The binder covers a mostly nonpolar patch on a glutaredoxin domain-containing protein from an unclassified Caudoviricetes virus. The patch runs along one helix and crosses a neighbouring loop to the start of another, with lysines at its edges. Nothing here is measured: every structure and every effect on binding is a prediction.

Target sequence: MIEVYTSPSCPKCAAIKMYLDAQKVNYLEKSVTVEKFMGELVAQNILTVPVVKYGDKICTGFNKKFLDGVIQDVRCNKNN

Starting binder, a nanobody numbered sequentially along its chain: EVQLVESGGGLVQAGGSLRLSCVASGITLNIDTAAWYRQPPGNERDWVATILDNFENYADSVKGRFTVSRDNAKNTLYLQMNSLEPEDTATYYCWDIEEDIWGQGTLVTVSS

Here is the predicted structure of the unmutated complex.
């Protein structure tokens, strides 16, 4: 499952969600207004949003090449 | 350094049309992943339209009236604004999403 860490009033976060929605892939939104999700990022020394995570793959910011790679991995459905 | 320059703003009567341009200069622009935002006087910056590869999306308030497009040969993003209303009065910004670069804005004033 693709995980997207977000915050309110975050244009890049909105852009990632919009792109994933347009590609029709599922993701779990993790707003950093929830203390648990903020803690997950801090534990990895990440102090910025958005963050996109899929398994061991992680990227900060909007990175189209990274997003396309993760989307392709999801579509190959290698996790079943 | 990549710079974005918006143009085409101005004063227009309600019901009128304007076409905004956003020209990229410098290094390669990701016109494929860009957006228009606007900031009404005294308010927060609001989303207007986004273009992502072959996908376009619009805020409900502008749907059917505004069209985003691009000309990759000119490294230019456009916003065609039709049937303008006084509520469309704002400074309009283009945004290169992946490079995270904003233009300085162009003012659109729609009089009643």
């Amino acid at each position: 499952m693709i995980e997207v860490y977000t915050s309110p009033s975050c244009p890049k976060c909105a852009a990632i969600k919009m792109y994933l929605d347009a590609q029709k892939v599922n993701y779990l939104e993790k707003s950093v207004t929830v203390e648990k999700f903020m803690g997950e990022l801090v534990a990895q020394n990440i102090l910025t949003v958005p963050v996109v995570k899929y398994g061991d793959k992680i990227c900060t910011g909007f990175n189209k090449k990274f997003l396309d790679g993760v989307i392709q991995d999801v579509r190959c459905n290698k996790n079943n | 350094e990549v710079q974005l320059v918006e143009s085409g703003g101005g004063l227009v009567q309600a019901g009128g049309s304007l076409r905004l341009s956003c020209v990229a200069s410098g290094i390669t622009l990701n016109i494929d992943t860009a957006a228009w935002y606007r900031q009404p006087p005294g308010n927060e910056r609001d989303w207007v339209a986004t273009i992502l590869d072959n996908f376009e999306n619009y805020a409900d308030s502008v749907k059917g009236r505004f069209t985003v497009s691009r000309d990759n040969a000119k490294n230019t993003l456009y916003l065609q604004m039709n049937s303008l209303e006084p509520e469309d009065t704002a400074t309009y910004y283009c945004w290169d999403i992946e490079e995270d670069i904003w233009g300085q804005g162009t003012l659109v004033t729609v009089s009643s």

Each mutant is compared with the parent sequence, meaning the best design so far.

## Mutant 1: D53R

Predicted affinity annotation (D53R): a decline from the parent sequence. In CDR2, Asp53 forms a salt bridge with target Lys64. Arginine instead pairs with target Asp68 and hydrogen-bonds to Tyr19, but it also brings a positive charge against Lys64, which probably outweighs those gains.

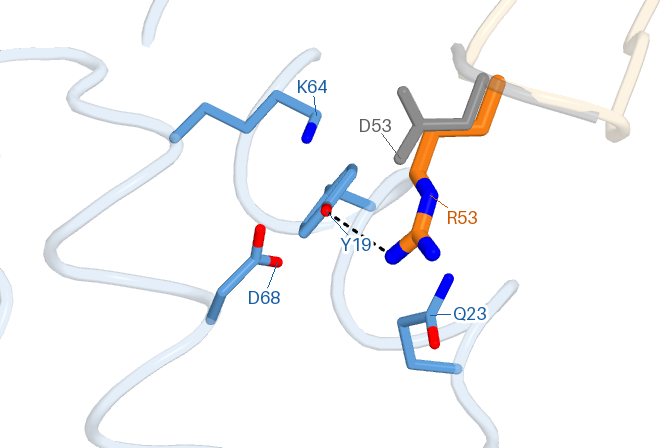
D53R near target Tyr19, Lys64 and Asp68, with the old side chain gray, the new one orange and target residues blue. These views use one predicted model apiece and draw its polar contacts as dashes; the text goes by what most predictions agree on, which may be fewer bonds.

## Mutant 2: N57F

Compared with the parent sequence, the binder carrying N57F shows a predicted gain in affinity. Asn57 in CDR2 touches only target Met18, while phenylalanine also reaches Ala22. The ring likely suits this nonpolar helix face better than a polar amide does. N57F is carried forward.

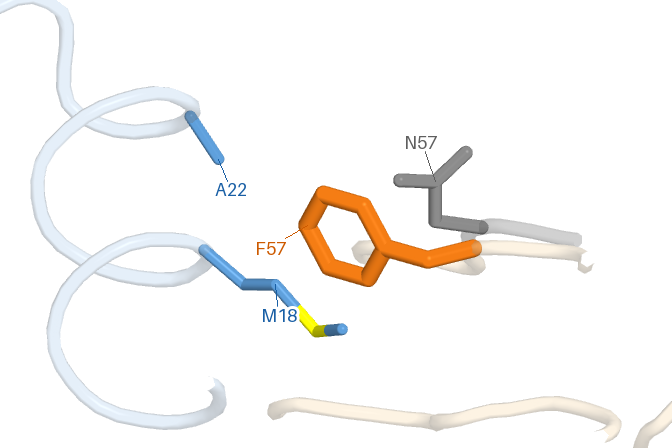
N57F beside target Met18 and Ala22.

## Mutant 3: D100P

The predicted outcome of D100P is a large loss of binding. Asp100 in CDR3 forms a salt bridge with target Lys12, and the mutant cannot be placed reliably on the target. Proline removes the charge and constrains the backbone, and either could be responsible.

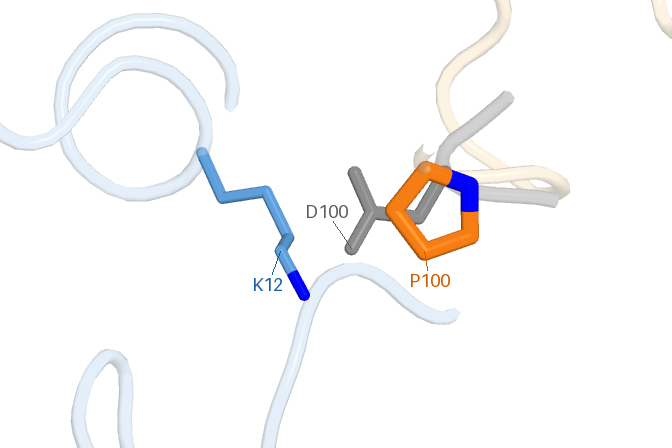
D100P, laid onto the parent's pose, near target Lys12.

## Mutant 4: T50L

Predicted binding verdict, T50L: worsened. Thr50 in CDR2 rests against target Met18, and leucine adds Ala15. Contact with target Lys64 also shifts, with binder Asp53 gaining packing and Glu98 losing it. The larger side chain may nudge the binder out of its fit.

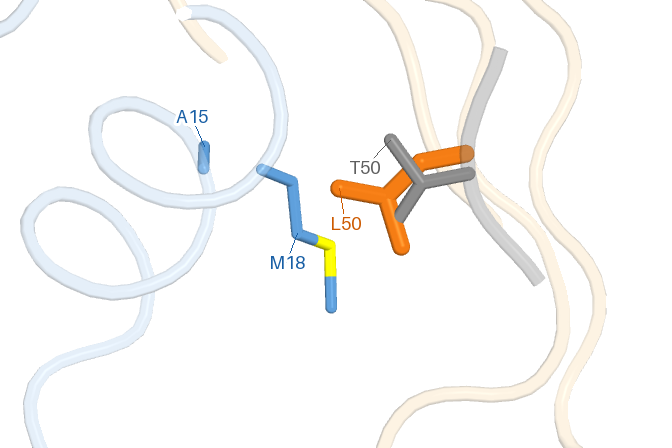
T50L beside target Ala15 and Met18.

## Mutant 5: L52P, D53G, F55K, D100E

Predicted affinity annotation (L52P, D53G, F55K, D100E): a steep decline, with no dependable pose. In the parent, Leu52 contacts target Met18, Tyr19 and Phe62, and Phe55 covers Ala22. Asp53 bonds to Tyr19 and Lys64, and Asp100 pairs with Lys12. Proline and glycine could reshape CDR2, and lysine puts a charge at a nonpolar contact, but no single replacement can be blamed.

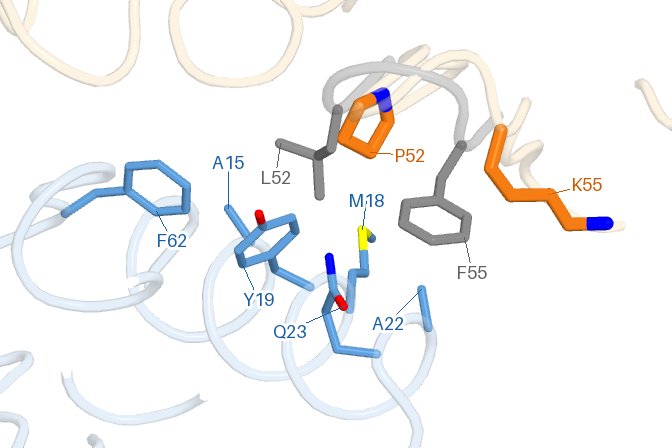
L52P and F55K, laid onto the parent's pose, near target Met18, Tyr19, Ala22 and Phe62.

## Mutant 6: W95L

Relative to the parent sequence, W95L brings a predicted loss of affinity. Trp95 in CDR3 spans target Pro11 and Lys12, whereas leucine reaches only Pro11. Binder Ile97 picks up Lys12, and packing against target Lys64 passes from Glu98 to Asp53. These shifts apparently cannot replace the broad indole ring.

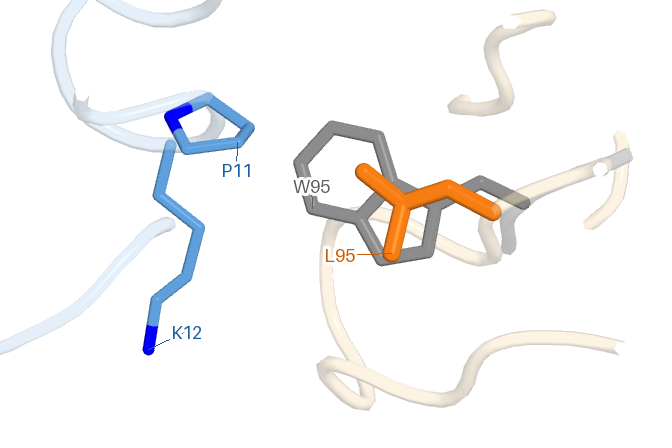
W95L beside target Pro11 and Lys12.

## Mutant 7: I97T

The computed outcome of I97T is a large loss of binding. Ile97 in CDR3 bridges target Ala15 and Phe62. Threonine keeps Phe62 but loses Ala15, and an added contact between binder Trp102 and target Pro11 does not compensate. A shorter, more polar side chain probably fills this nonpolar spot poorly.

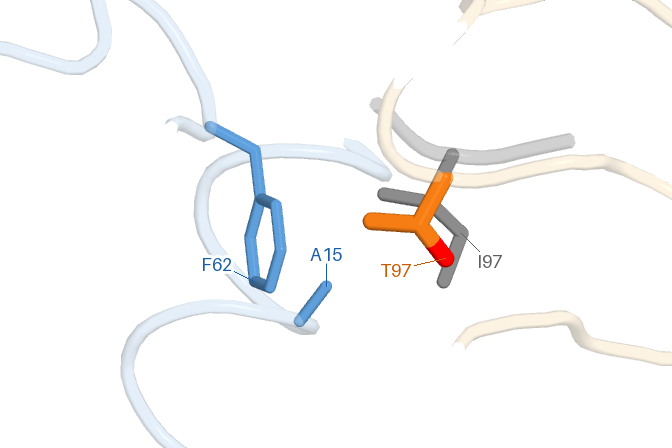
I97T beside target Ala15 and Phe62.

## Mutant 8: E98Q

Predicted binding verdict, E98Q: steady. Glu98 in CDR3 lies against target Lys64 and hydrogen-bonds to its backbone. Glutamine loses the packing but keeps the bond, suggesting that the bond matters more than the charge. Glu98 stays.

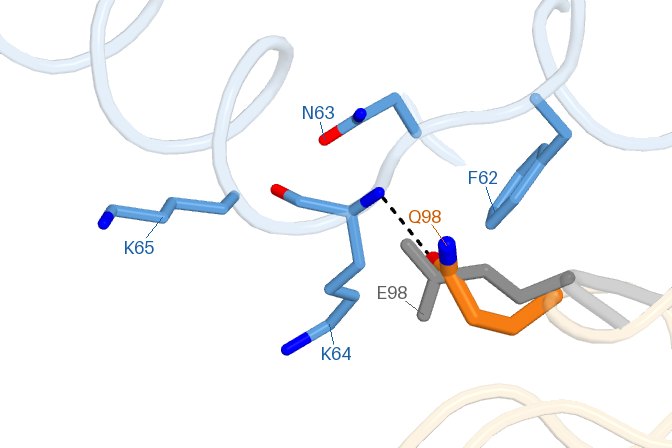
E98Q near target Phe62, Asn63 and Lys64.

## Mutant 9: I97E

Predicted affinity annotation (I97E): a steep decline from the parent sequence. Isoleucine sits against target Ala15 and Phe62, but with glutamate no reliable complex emerges. Burying a carboxylate between nonpolar residues would cost it its water without supplying a partner.

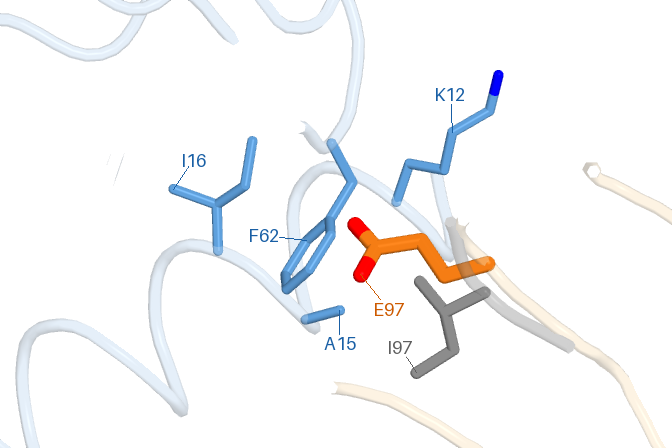
I97E, laid onto the parent's pose, near target Lys12, Ala15 and Phe62.

## Mutant 10: T28D, I31L, D32E, L52I

Against the parent sequence, the binder carrying T28D, I31L, D32E and L52I shows a predicted gain in affinity. The CDR1 positions make no lasting target contact before or after. At position 52, isoleucine keeps target Tyr19 and Phe62 and trades Met18 for Lys64. That shift could help, but its effect is not isolated. All four replacements are carried forward.

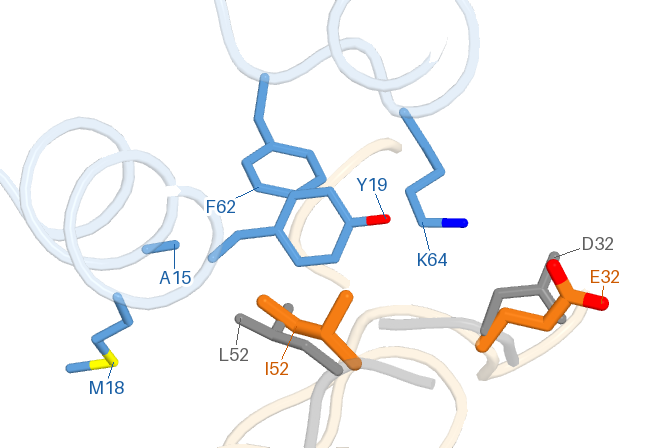
L52I and D32E near target Met18, Tyr19, Phe62 and Lys64.

## Mutant 11: E98V

The predicted outcome of E98V is a loss of binding. Glu98 now touches target Phe62 and Asn63 and bonds to the Lys64 backbone. Valine retains only Phe62. Its side chain cannot hydrogen-bond, which may explain why it fares worse than glutamine did.

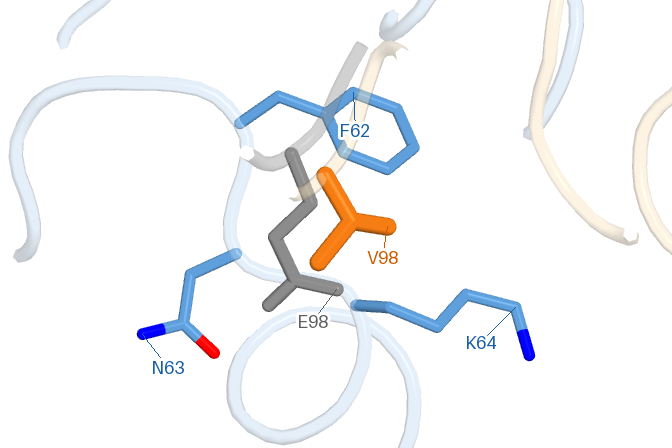
E98V near target Phe62, Asn63 and Lys64.

## Mutant 12: T33S

Predicted binding verdict, T33S: improved. Thr33 in CDR1 touches target Phe62 and Lys64, while serine touches only Phe62. Dropping the methyl group may relieve crowding, though the contacts alone do not explain the gain. T33S is carried forward.

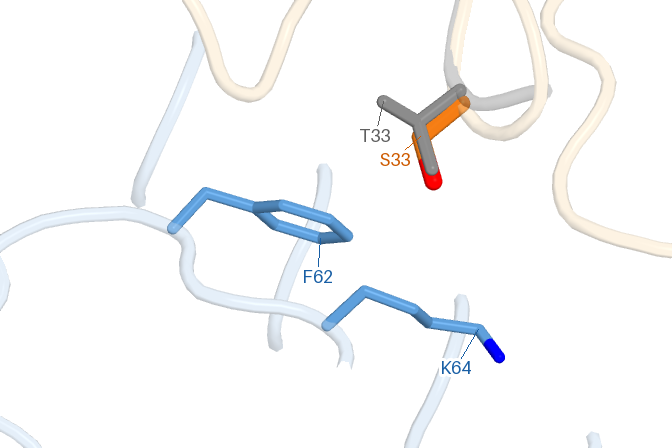
T33S beside target Phe62 and Lys64.

## Mutant 13: I97E

Predicted affinity annotation (I97E, on the updated parent sequence): a steep decline. Ile97 still bridges target Ala15 and Phe62, and glutamate again leaves the binder without a trustworthy pose. The intervening replacements do not appear to make a charge more acceptable here.

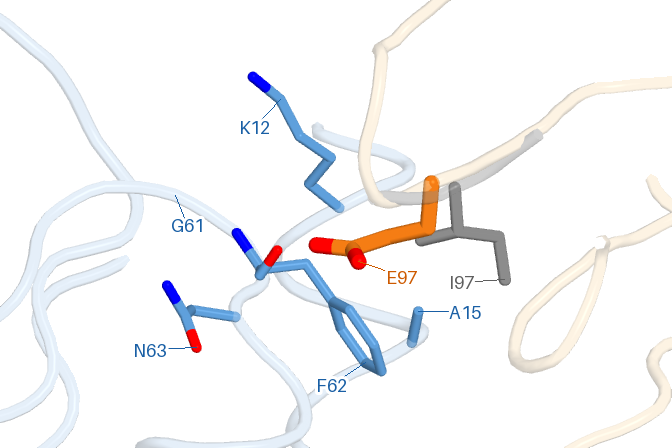
I97E, laid onto the updated parent's pose, near target Ala15, Gly61 and Phe62.

## Mutant 14: A34M

Compared with the parent sequence, A34M gives essentially no change in predicted affinity. Neither residue at this CDR1 position holds a contact with the target. A salt bridge that binder Glu32 now makes with target Lys64 disappears in the mutant, so it may contribute little. Ala34 stays.

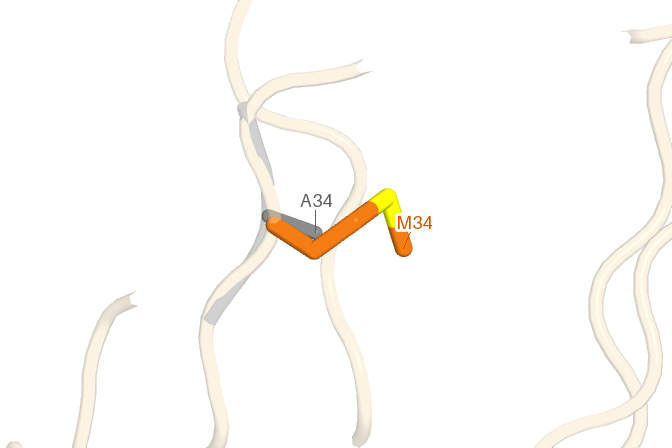
A34M, with no target residue close enough to be drawn.

## Mutant 15: I52L, F55I, F57L, I97A

The computed outcome of I52L, F55I, F57L and I97A together is a large loss of binding. On the target, position 52 gives up Phe62 and Lys64 for Met18, position 55 loses Tyr19 and Gln23, position 57 loses Ala22, and position 97 loses Ala15. Binder Asp53 also loses its bond to Tyr19, and new contacts from binder Trp95 and Trp102 do not compensate. Thinner packing overall is a plausible cause, though the replacements cannot be separated.

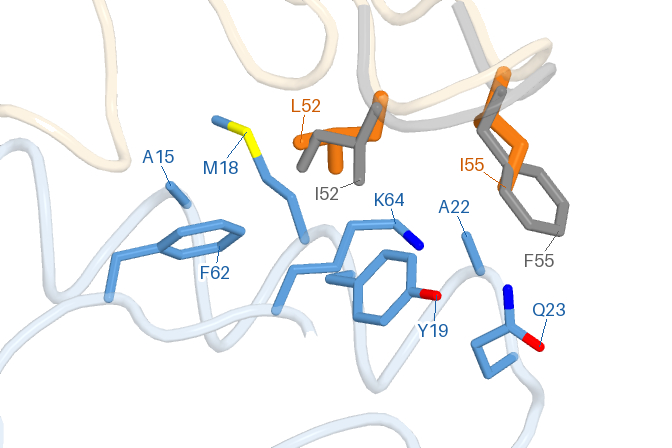
I52L and F55I near target Met18, Tyr19, Ala22, Gln23 and Phe62.

## Mutant 16: E98R

Predicted binding verdict, E98R: worsened. Arginine keeps none of glutamate's contacts with target Phe62, Asn63 or the Lys64 backbone. It cannot accept a hydrogen bond as glutamate and glutamine can, and the nearby lysine may repel it.

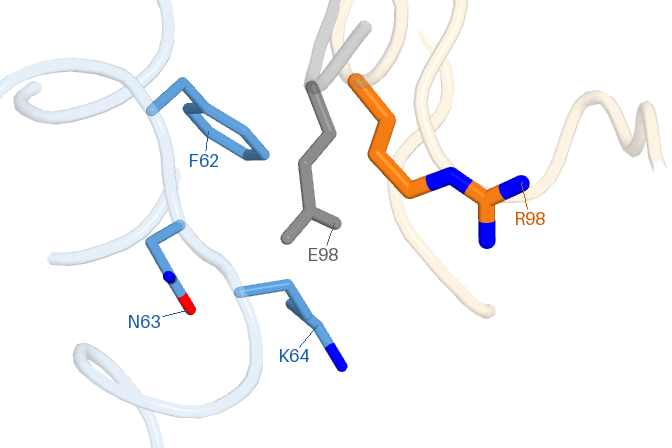
E98R near target Phe62, Asn63 and Lys64.

## Mutant 17: F57Y

Predicted affinity annotation (F57Y): a decline from the parent sequence. Tyrosine keeps phenylalanine's contacts with target Met18 and Ala22 and adds a hydrogen bond to the Met18 backbone. The contacts do not explain the decline, although the hydroxyl may cost more to remove from water than its bond repays.

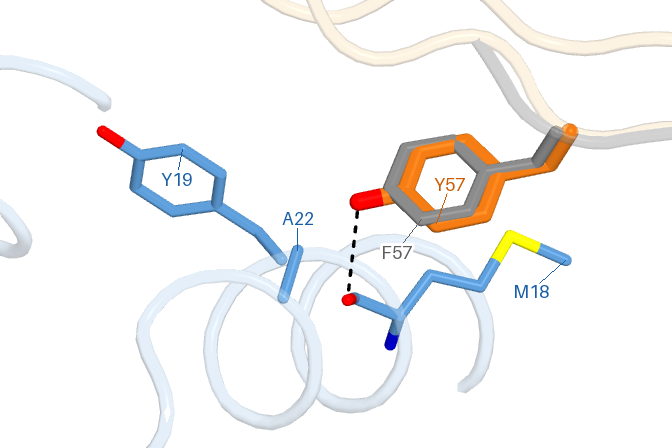
F57Y beside target Met18, Tyr19 and Ala22.

## Mutant 18: I52W, F55V, F57L, I97W

Relative to the parent sequence, the binder carrying I52W, F55V, F57L and I97W shows a large predicted loss of affinity and no credible pose. The parent's isoleucines meet at target Phe62, where tryptophans may be too bulky. Valine and leucine also remove the rings covering target Met18, Tyr19 and Ala22. Individual effects are unresolved.

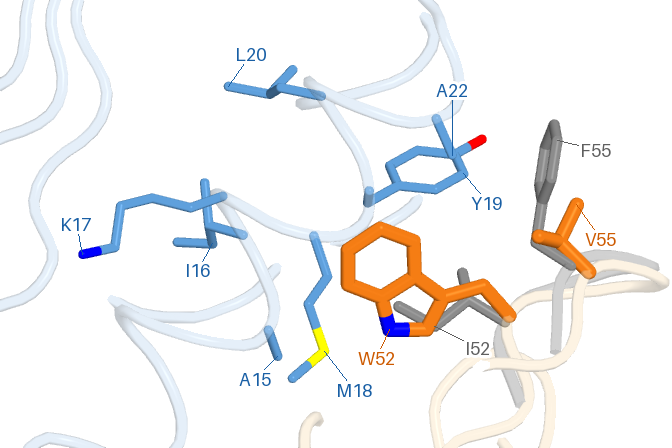
I52W and F55V, laid onto the parent's pose, near target Ala15, Met18, Tyr19 and Ala22.

## The final design

The best design is mutant 12, which carries T28D, I31L, D32E, T33S, L52I and N57F. Its interface is modelled with confidence, and it is predicted to bind far better than the starting nanobody.

Final sequence: EVQLVESGGGLVQAGGSLRLSCVASGIDLNLESAAWYRQPPGNERDWVATIIDNFEFYADSVKGRFTVSRDNAKNTLYLQMNSLEPEDTATYYCWDIEEDIWGQGTLVTVSS

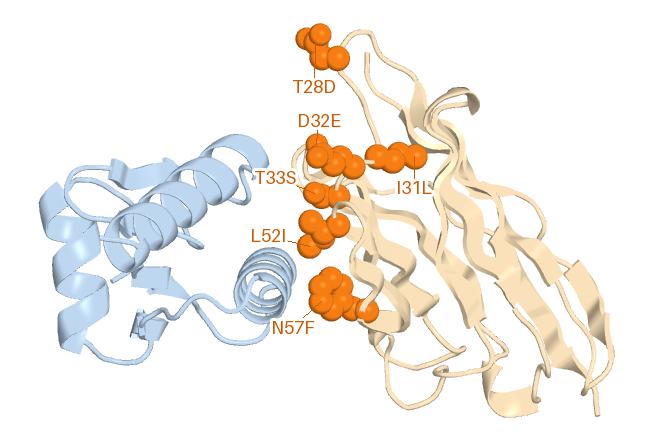
The final complex, with the target pale blue, the binder pale orange and side chains that differ from the start as orange spheres.

## What this target wants

The predictions favor closely fitted nonpolar side chains at the centre of the interface. Binder Ile97 between target Ala15 and Phe62 is especially sensitive, and Trp95 does better than leucine across target Pro11 and Lys12. Along the helix, binder Phe57 covers Met18 and Ala22 and is preferred to asparagine or tyrosine. Binder Ile52 and Phe55 cover target Tyr19, although neither is tested alone. Smaller residues are favored at binder positions 33 and 50, with serine over threonine and threonine over leucine, respectively.

At the edges, the predictions favor keeping binder Asp53 opposite target Lys64 and Asp100 opposite Lys12. Binder position 98 suits a hydrogen-bond acceptor, glutamate or glutamine, that reaches the Lys64 backbone. They disfavor arginine near that lysine, polar or charged residues at binder position 97, proline at 100, and resizing several central side chains at once. Extra contacts alone do not ensure better predicted binding, as D53R, T50L and F57Y show.